User: How does a helical minibinder grip a surface made largely of strands, where greasy side chains lie among polar and charged ones? It has to displace water without leaving those polar groups stranded. The target here is 50S ribosomal protein L21 from the Microgenomates group.

Target sequence: MKYAAVIIKSKQYLISEGDEILVQGEGFDPKATDVIFASNDGKVIIGTPKLDNVSVKFSVVDEKFKGDKVTVIKYKAKSRYRKKLGIRPVFTKLKVDNISLK

Starting binder: DIVDEIESFAKEFKEQLKKGISKTYLTTFILGAIILLAEYAKRKGGKAGEELLKKENMKKIFEILQEMSDDELRDLGELLIKVMEKVVEKERHQ

Co-folded model of the target and the binder:
Amino acid sequence: MKYAAVIIKSKQYLISEGDEILVQGEGFDPKATDVIFASNDGKVIIGTPKLDNVSVKFSVVDEKFKGDKVTVIKYKAKSRYRKKLGIRPVFTKLKVDNISLK
Amino acid sequence: DIVDEIESFAKEFKEQLKKGISKTYLTTFILGAIILLAEYAKRKGGKAGEELLKKENMKKIFEILQEMSDDELRDLGELLIKVMEKVVEKERHQ
């Protein structure tokens, strides 16, 4: 089984080909991804810090995927006021097209 | 050879633990150790190794590692290194 771990926007994802992942925020820059780990059929490669010989190709499934509603509590600096807000976080849904180890 | 891979990996992991590596690298070394040991068990006919290597299980393991403290990860890493060293010792005495 072929795996890779990538860092996208300071978050780590363990992925395999055909996976879909949600990256926080709208939009995706493929040049801003780092591969830090790869495995294929009992071979393991660990980056120190990054792997230059492993590439992951993504396709964007949805640039603006809205998640479930999340309650946010706000405080004002000069009072004990709290306000609950219903906010739907935005994600980019990616599909892992290919993991290449070379 | 899987035993050679385990031996080389265990030596590198041991050295990196001494250096006080970041949590990010510690989790990748632990994941690598788990994969290598599961692959070894699978090649010996173990169904537990085969099950552990399934995509859904590896993803669950990764999520658990992300939630563990540095101290917990270091303890797990030391345990995994000892297990890897025992596997190498056993195979080298055949």
């Amino acid at each position: 089984m072929k795996y890779a771990a990538v860092i996208i926007k300071s978050k780590q994802y363990l992925i395999s080909e055909g996976d879909e992942i949600l990256v926080q925020g709208e939009g995706f820059d493929p040049k801003a991804t780092d591969v830090i780990f790869a495995s294929n059929d009992g071979k393991v490669i660990i980056g120190t810090p990054k792997l230059d010989n492993v590439s992951v190709k993504f396709s964007v499934v949805d640039e603006k995927f809205k998640g479930d509603k999340v309650t946010v509590i706000k405080y004002k600096a000069k009072s004990r006021y709290r306000k609950k807000l219903g906010i739907r976080p935005v994600f980019t849904k990616l599909k892992v097209d290919n993991i290449s180890l070379k | 050879d899987i035993v050679d891979e385990i031996e080389s990996f265990a030596k590198e992991f041991k050295e990196q633990l001494k250096k006080g590596i970041s949590k990010t690298y510690l989790t990748t070394f632990i994941l690598g150790a788990i994969i290598l040991l599961a692959e070894y068990a699978k090649r010996k006919g173990g169904k537990a190794g085969e099950e552990l290597l399934k995509k859904e299980n590896m993803k669950k393991i990764f999520e658990i590692l992300q939630e563990m403290s540095d101290d917990e990860l270091r303890d797990l890493g030391e345990l995994l290194i000892k297990v890897m060293e025992k596997v190498v010792e056993k195979e080298r005495h055949q």

Reply: We can follow it step by step, comparing each variant with the reference, meaning the best design so far. The structures and all changes in binding are computed predictions, with nothing measured.

User: What does I35M do in the binder's second helix?

Reply: It is predicted to strengthen binding and joins the reference. Isoleucine rests against target F37 and V44, whereas methionine keeps F37 and trades V44 for Y3. Its longer, flexible chain may fit better against these aromatic rings. Elsewhere, binder L36 gains contact with target G42, while binder K55 loses a hydrogen bond to target S16.

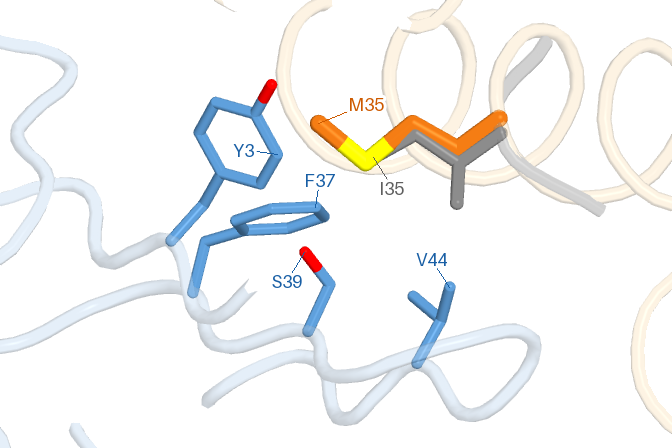
I35M near target Y3, F37, S39 and V44, with the old side chain gray, the new one orange and target residues blue. Throughout, dashed lines are the polar contacts of just the one model drawn; the text follows the consensus of the predictions, so the two can differ.

User: And T24H, in the same helix?

Reply: Predicted binding is about the same, so threonine stays. Histidine still touches target Q12, adds a backbone hydrogen bond with it and reaches target I7. However, binder L53 and K55 lose backbone hydrogen bonds to target Y3, which may cancel the gain.

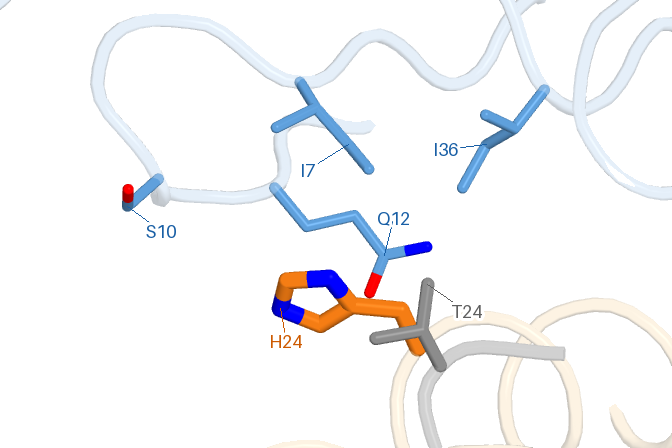
T24H beside target I7, S10, Q12 and I36.

User: What about F9L in the first helix?

Reply: This mutation is expected to enhance affinity and is carried forward with M35. Phenylalanine meets target V44 and I46, while leucine meets only V44. Losing a contact does not explain the gain, though a smaller aliphatic group may sit more easily against this strand.

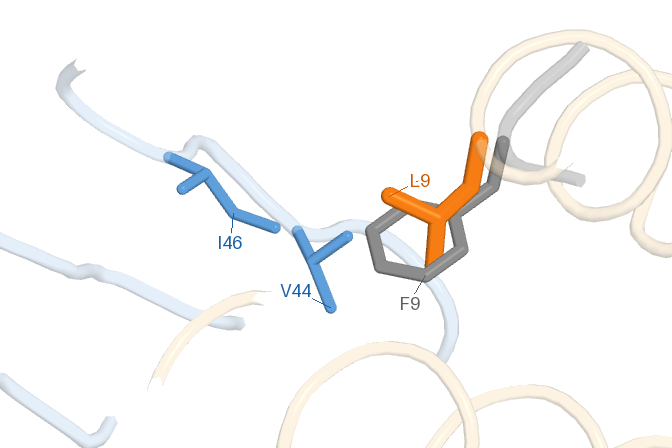
F9L with target V44 and I46.

User: How does E39Y in the second helix fare?

Reply: It is predicted to be harmless but no help, and is not kept. Glutamate lies against target G42, and tyrosine extends the contact to D41 in the same loop. Covering more of that loop seems to earn little.

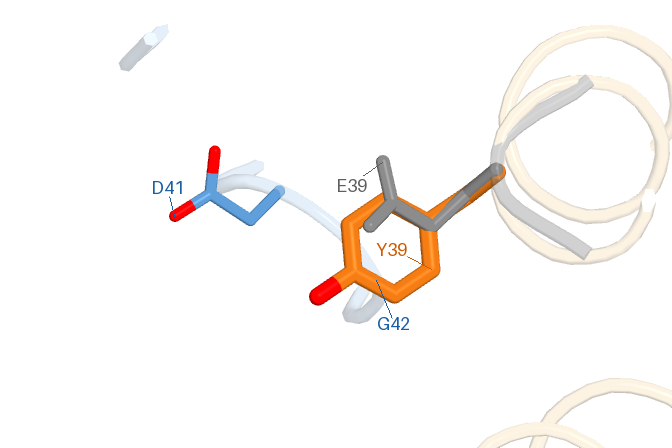
E39Y next to target D41 and G42.

User: What if F29Y adds a hydroxyl to that helix?

Reply: Expected affinity hardly moves, so F29 remains. Both rings touch target I46, but tyrosine gives up target T48, and binder L9 slips off target V44. The hydroxyl brings no evident benefit.

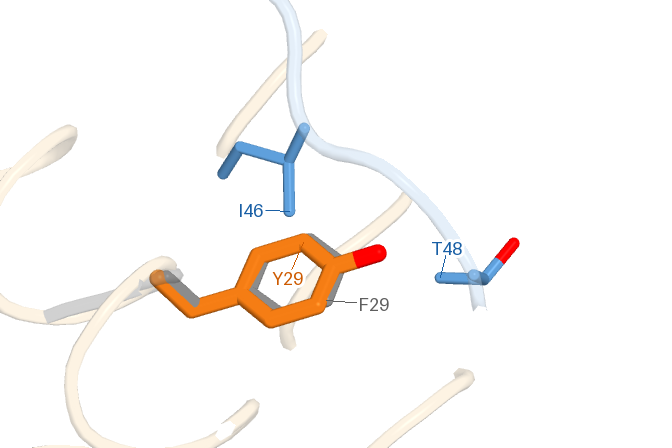
F29Y alongside target I46 and T48.

User: What happens with T24R, T28Y and E56K together?

Reply: Predicted binding is essentially unchanged, and the reference stands. R24 replaces threonine's hydrogen bond to target Q12 with packing against I7, Q12 and I36. A helical turn away, Y28 retains threonine's contacts with target I36 and F37, adds A5 and Q12, and hydrogen bonds to Q12. Binder position 56, in the fourth helix, has no lasting contact either way. The gains may be offset elsewhere: binder L9 and Q66 lose contacts, and binder E39 approaches the similarly charged target D41.

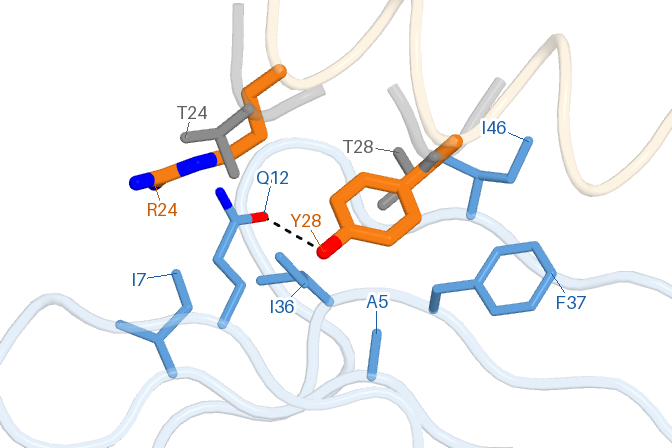
T28Y and T24R among target A5, I7, Q12, I36, F37 and I46.

User: Back in the first helix, what does L9Y do?

Reply: It is predicted to weaken binding, so leucine stays. Tyrosine reaches target I46 as well as V44, and binder M35 gains target S39, but binder L36 and Q66 lose target G42 and Q12, respectively. Leucine now compares favorably with both phenylalanine and tyrosine, suggesting that a ring here makes the rest of the interface fit less well.

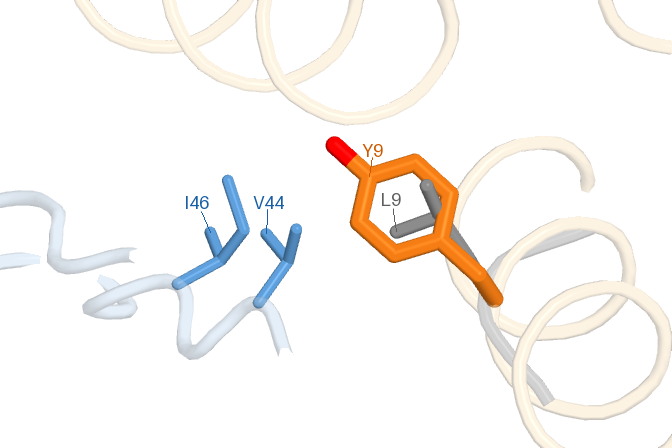
L9Y beside target V44 and I46.

User: And the combination E5L, Q16H and M35E?

Reply: It is expected to reduce affinity sharply and is discarded. In the first helix, position 5 leaves target K43 and only grazes G42, while H16 turns a faint contact with target T48 into a hydrogen bond. E35 exchanges target F37 for V44 and hydrogen bonds to Y3 and S39. Binder I2, L9 and L36 also lose contacts. Burying a carboxylate may cost more than those bonds repay, but this step cannot single out one mutation.

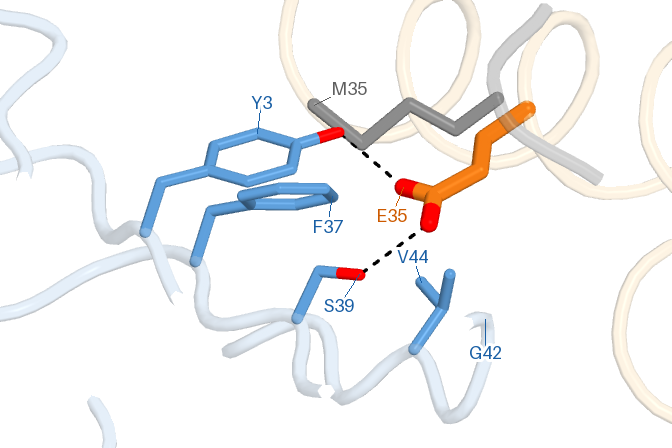
M35E with target Y3, F37, S39, G42 and V44.

User: What about F62L alone, in the fourth helix?

Reply: Predicted binding is much weaker, so F62 is retained. The ring spans target Q12, Y13 and L14, whereas leucine reaches only L14. Binder T24 and K59 lose hydrogen bonds too, and K55 rearranges its contacts. Hydrophobicity alone seems insufficient here, probably because a broad, flat ring covers more of the strand.

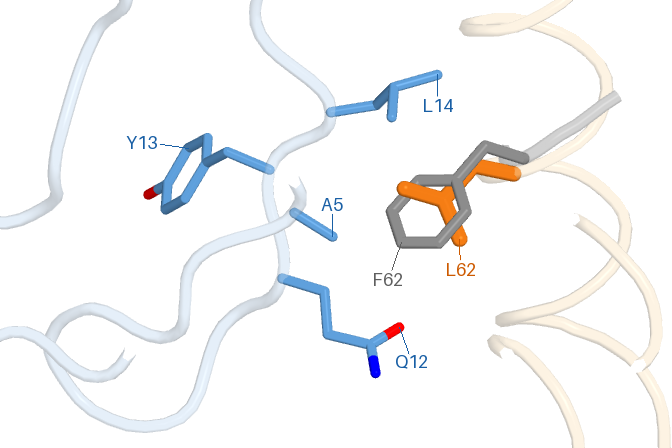
F62L against target A5, Q12, Y13 and L14.

User: How does K55R in that helix compare?

Reply: It is predicted to be neutral, and lysine stays. Either side chain touches target M1 and forms a salt bridge with target D19, so a long, positively charged residue of either kind appears to serve.

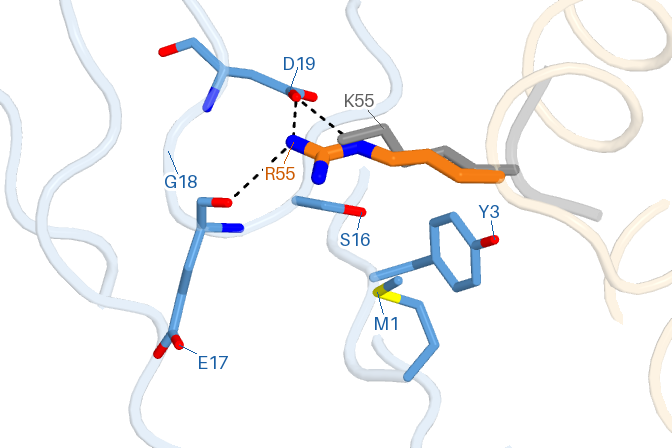
K55R near target M1, Y3, S16 and D19.

User: What comes of E5H, M58V and F62L together?

Reply: The set is predicted to be very harmful and is dropped. H5 trades target K43 for a hydrogen bond to the target I46 backbone. In the fourth helix, V58 keeps target Y3 and adds L14, but L62 holds only Q12 of the ring's former partners. The binder shifts on the target, making some contacts and breaking others. F62L is a plausible cause given its effect alone, although the others may contribute.

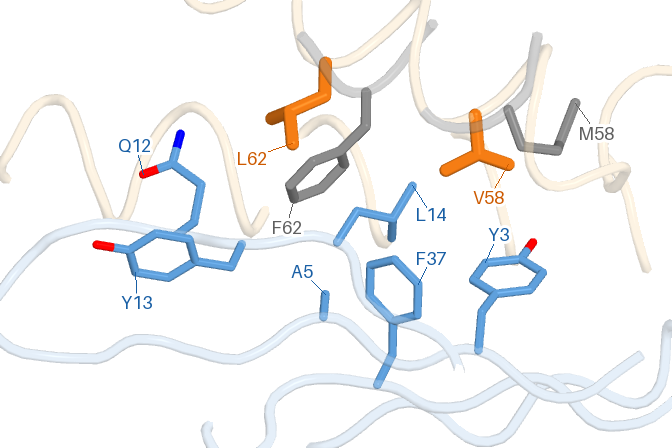
F62L and M58V with target Y3, A5, Q12, Y13, L14 and F37.

User: And T24I, T27I and Q94N?

Reply: Expected affinity stays level, and none is adopted. I24 exchanges the hydrogen bond to target Q12 for nonpolar contact with target I7, perhaps an even trade. Binder position 27 loses its glancing touch on target Q12, and position 94, at the binder's tail, has no persistent contact before or after.

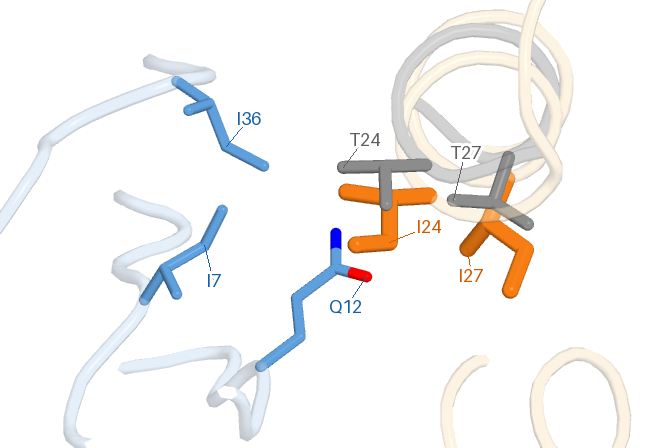
T24I and T27I near target I7, Q12 and I36.

User: What do Y25N, L53V and F62Q do?

Reply: They are predicted to weaken binding greatly, so the reference holds. Beforehand, binder Y25 lies against target I36, G47, T48 and P49, binder L53 in the third helix brushes target Y3, and F62 covers its strand. The variant cannot be placed reliably, so its contacts are unknown. The result fits a need for the ring at 62 without isolating it.

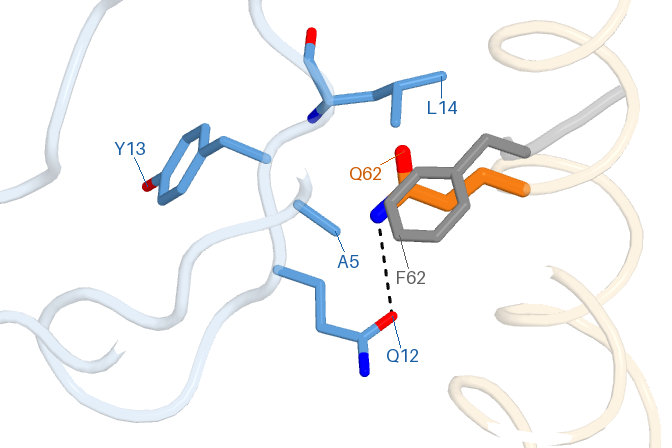
F62Q with target A5, Q12, Y13 and L14.

User: How about Y25F, T27A and L36I, all in the second helix?

Reply: Predicted binding is weaker, and these are left behind. F25 keeps target G47 and P49 but loses I36 and T48, and A27 no longer skims target Q12. Binder L36 rests on target G42 and V44, while its replacement scarcely reaches G42. Thinner packing may explain the decline, though the blame cannot be divided.

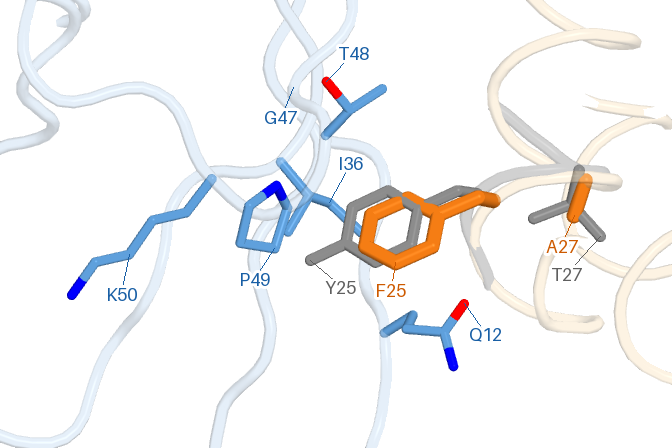
Y25F and T27A beside target Q12, I36, G47, T48, P49 and K50.

User: What if T24R and T28Y come with Y25T?

Reply: This combination is expected to enhance affinity and becomes the reference. R24 again swaps a hydrogen bond for packing on target I7, Q12 and I36. Y28 extends beyond threonine's reach to cover target A5, Q12, I36, F37 and now I46, with a hydrogen bond to Q12. T25 gives up the old ring's packing and only brushes target I46, G47 and T48. The same pair brings no gain alongside E56K, so shrinking position 25 may let Y28 settle better. Binder L9 also keeps target V44 this time.

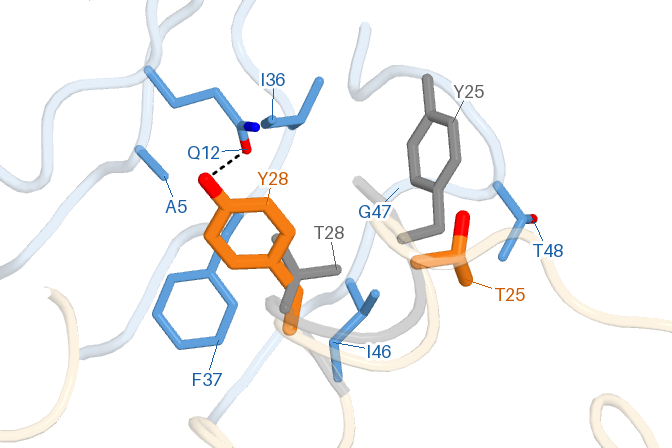
T28Y and Y25T among target A5, Q12, I36, F37, I46, G47 and T48.

User: From there, what does Y28H do?

Reply: It is predicted to be severely harmful, so tyrosine stays. No dependable binding arrangement emerges. Histidine is smaller and more polar, and probably cannot both cover the nonpolar patch and reach target Q12 as tyrosine does.

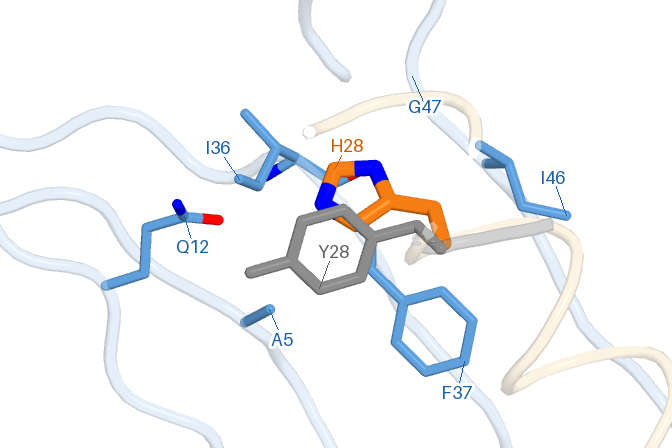
Y28H laid onto the reference pose, with target A5, Q12, I36, F37, I46 and G47.

User: And Y28E?

Reply: Predicted binding is far weaker, and Y28 is kept. The binder's placement is again uncertain. Glutamate can accept hydrogen bonds, but it removes the ring and would presumably put a charge against target I36, F37 and I46.

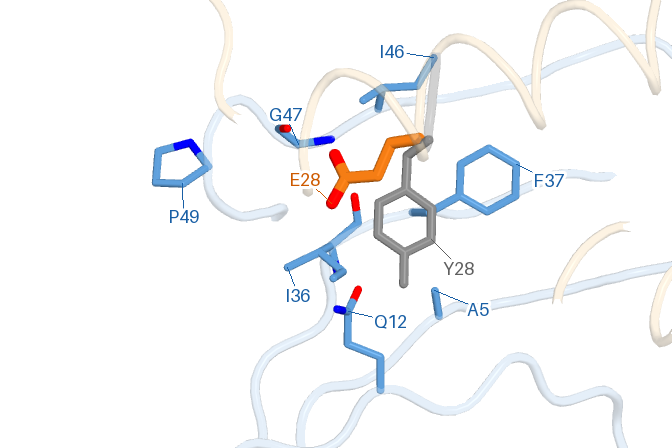
Y28E overlaid on the reference pose, near target A5, Q12, I36, F37 and I46.

User: What about I30T, further along that helix?

Reply: It is predicted to be harmless, with no gain, so I30 remains. Neither side chain makes sustained contact with the target, which probably explains the indifference.

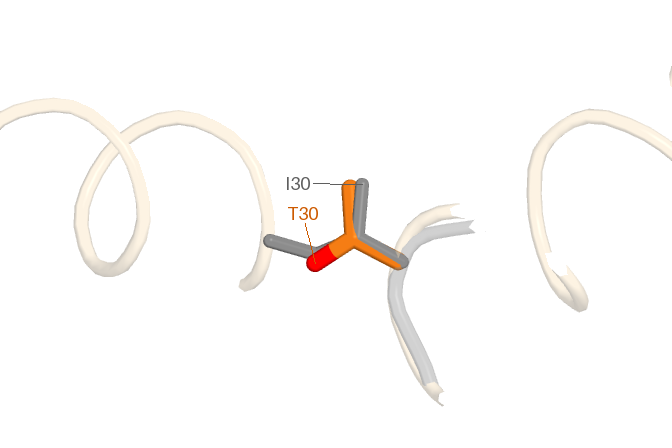
I30T, with no target residue close enough to be drawn.

User: Which design is best overall?

Reply: The one carrying F9L, T24R, Y25T, T28Y and I35M. Its predicted binding is much stronger than that of the starting design, and its interface is modelled with confidence.

Final sequence: DIVDEIESLAKEFKEQLKKGISKRTLTYFILGAIMLLAEYAKRKGGKAGEELLKKENMKKIFEILQEMSDDELRDLGELLIKVMEKVVEKERHQ

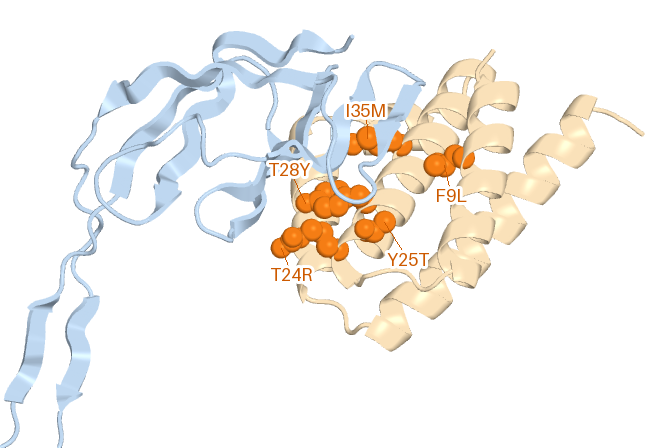
The whole final complex, with the target pale blue, the binder pale orange and side chains that differ from the start as orange spheres.

User: So what does this target want from a binder?

Reply: The predictions favor two aromatic anchors: Y28 on the patch around target I36 and F37, hydrogen bonded to Q12, and F62 along target Q12 to L14. The tyrosine pays off in company with R24 and a small T25. They also favor flexible, nonpolar M35 against target Y3 and F37, and leucine at binder position 9 against target V44. Binder F29, L31, L36 and M58 supply further nonpolar packing, while K55 and K59 pair with target D19, and arginine serves equally at 55.

They argue against smaller or more polar replacements for the anchors, rings at position 9 and, less certainly, an acid at 35. Extra contacts alone, as with binder H24 or Y39, bring no predicted benefit, so each side chain is best judged by how the whole interface fits around it.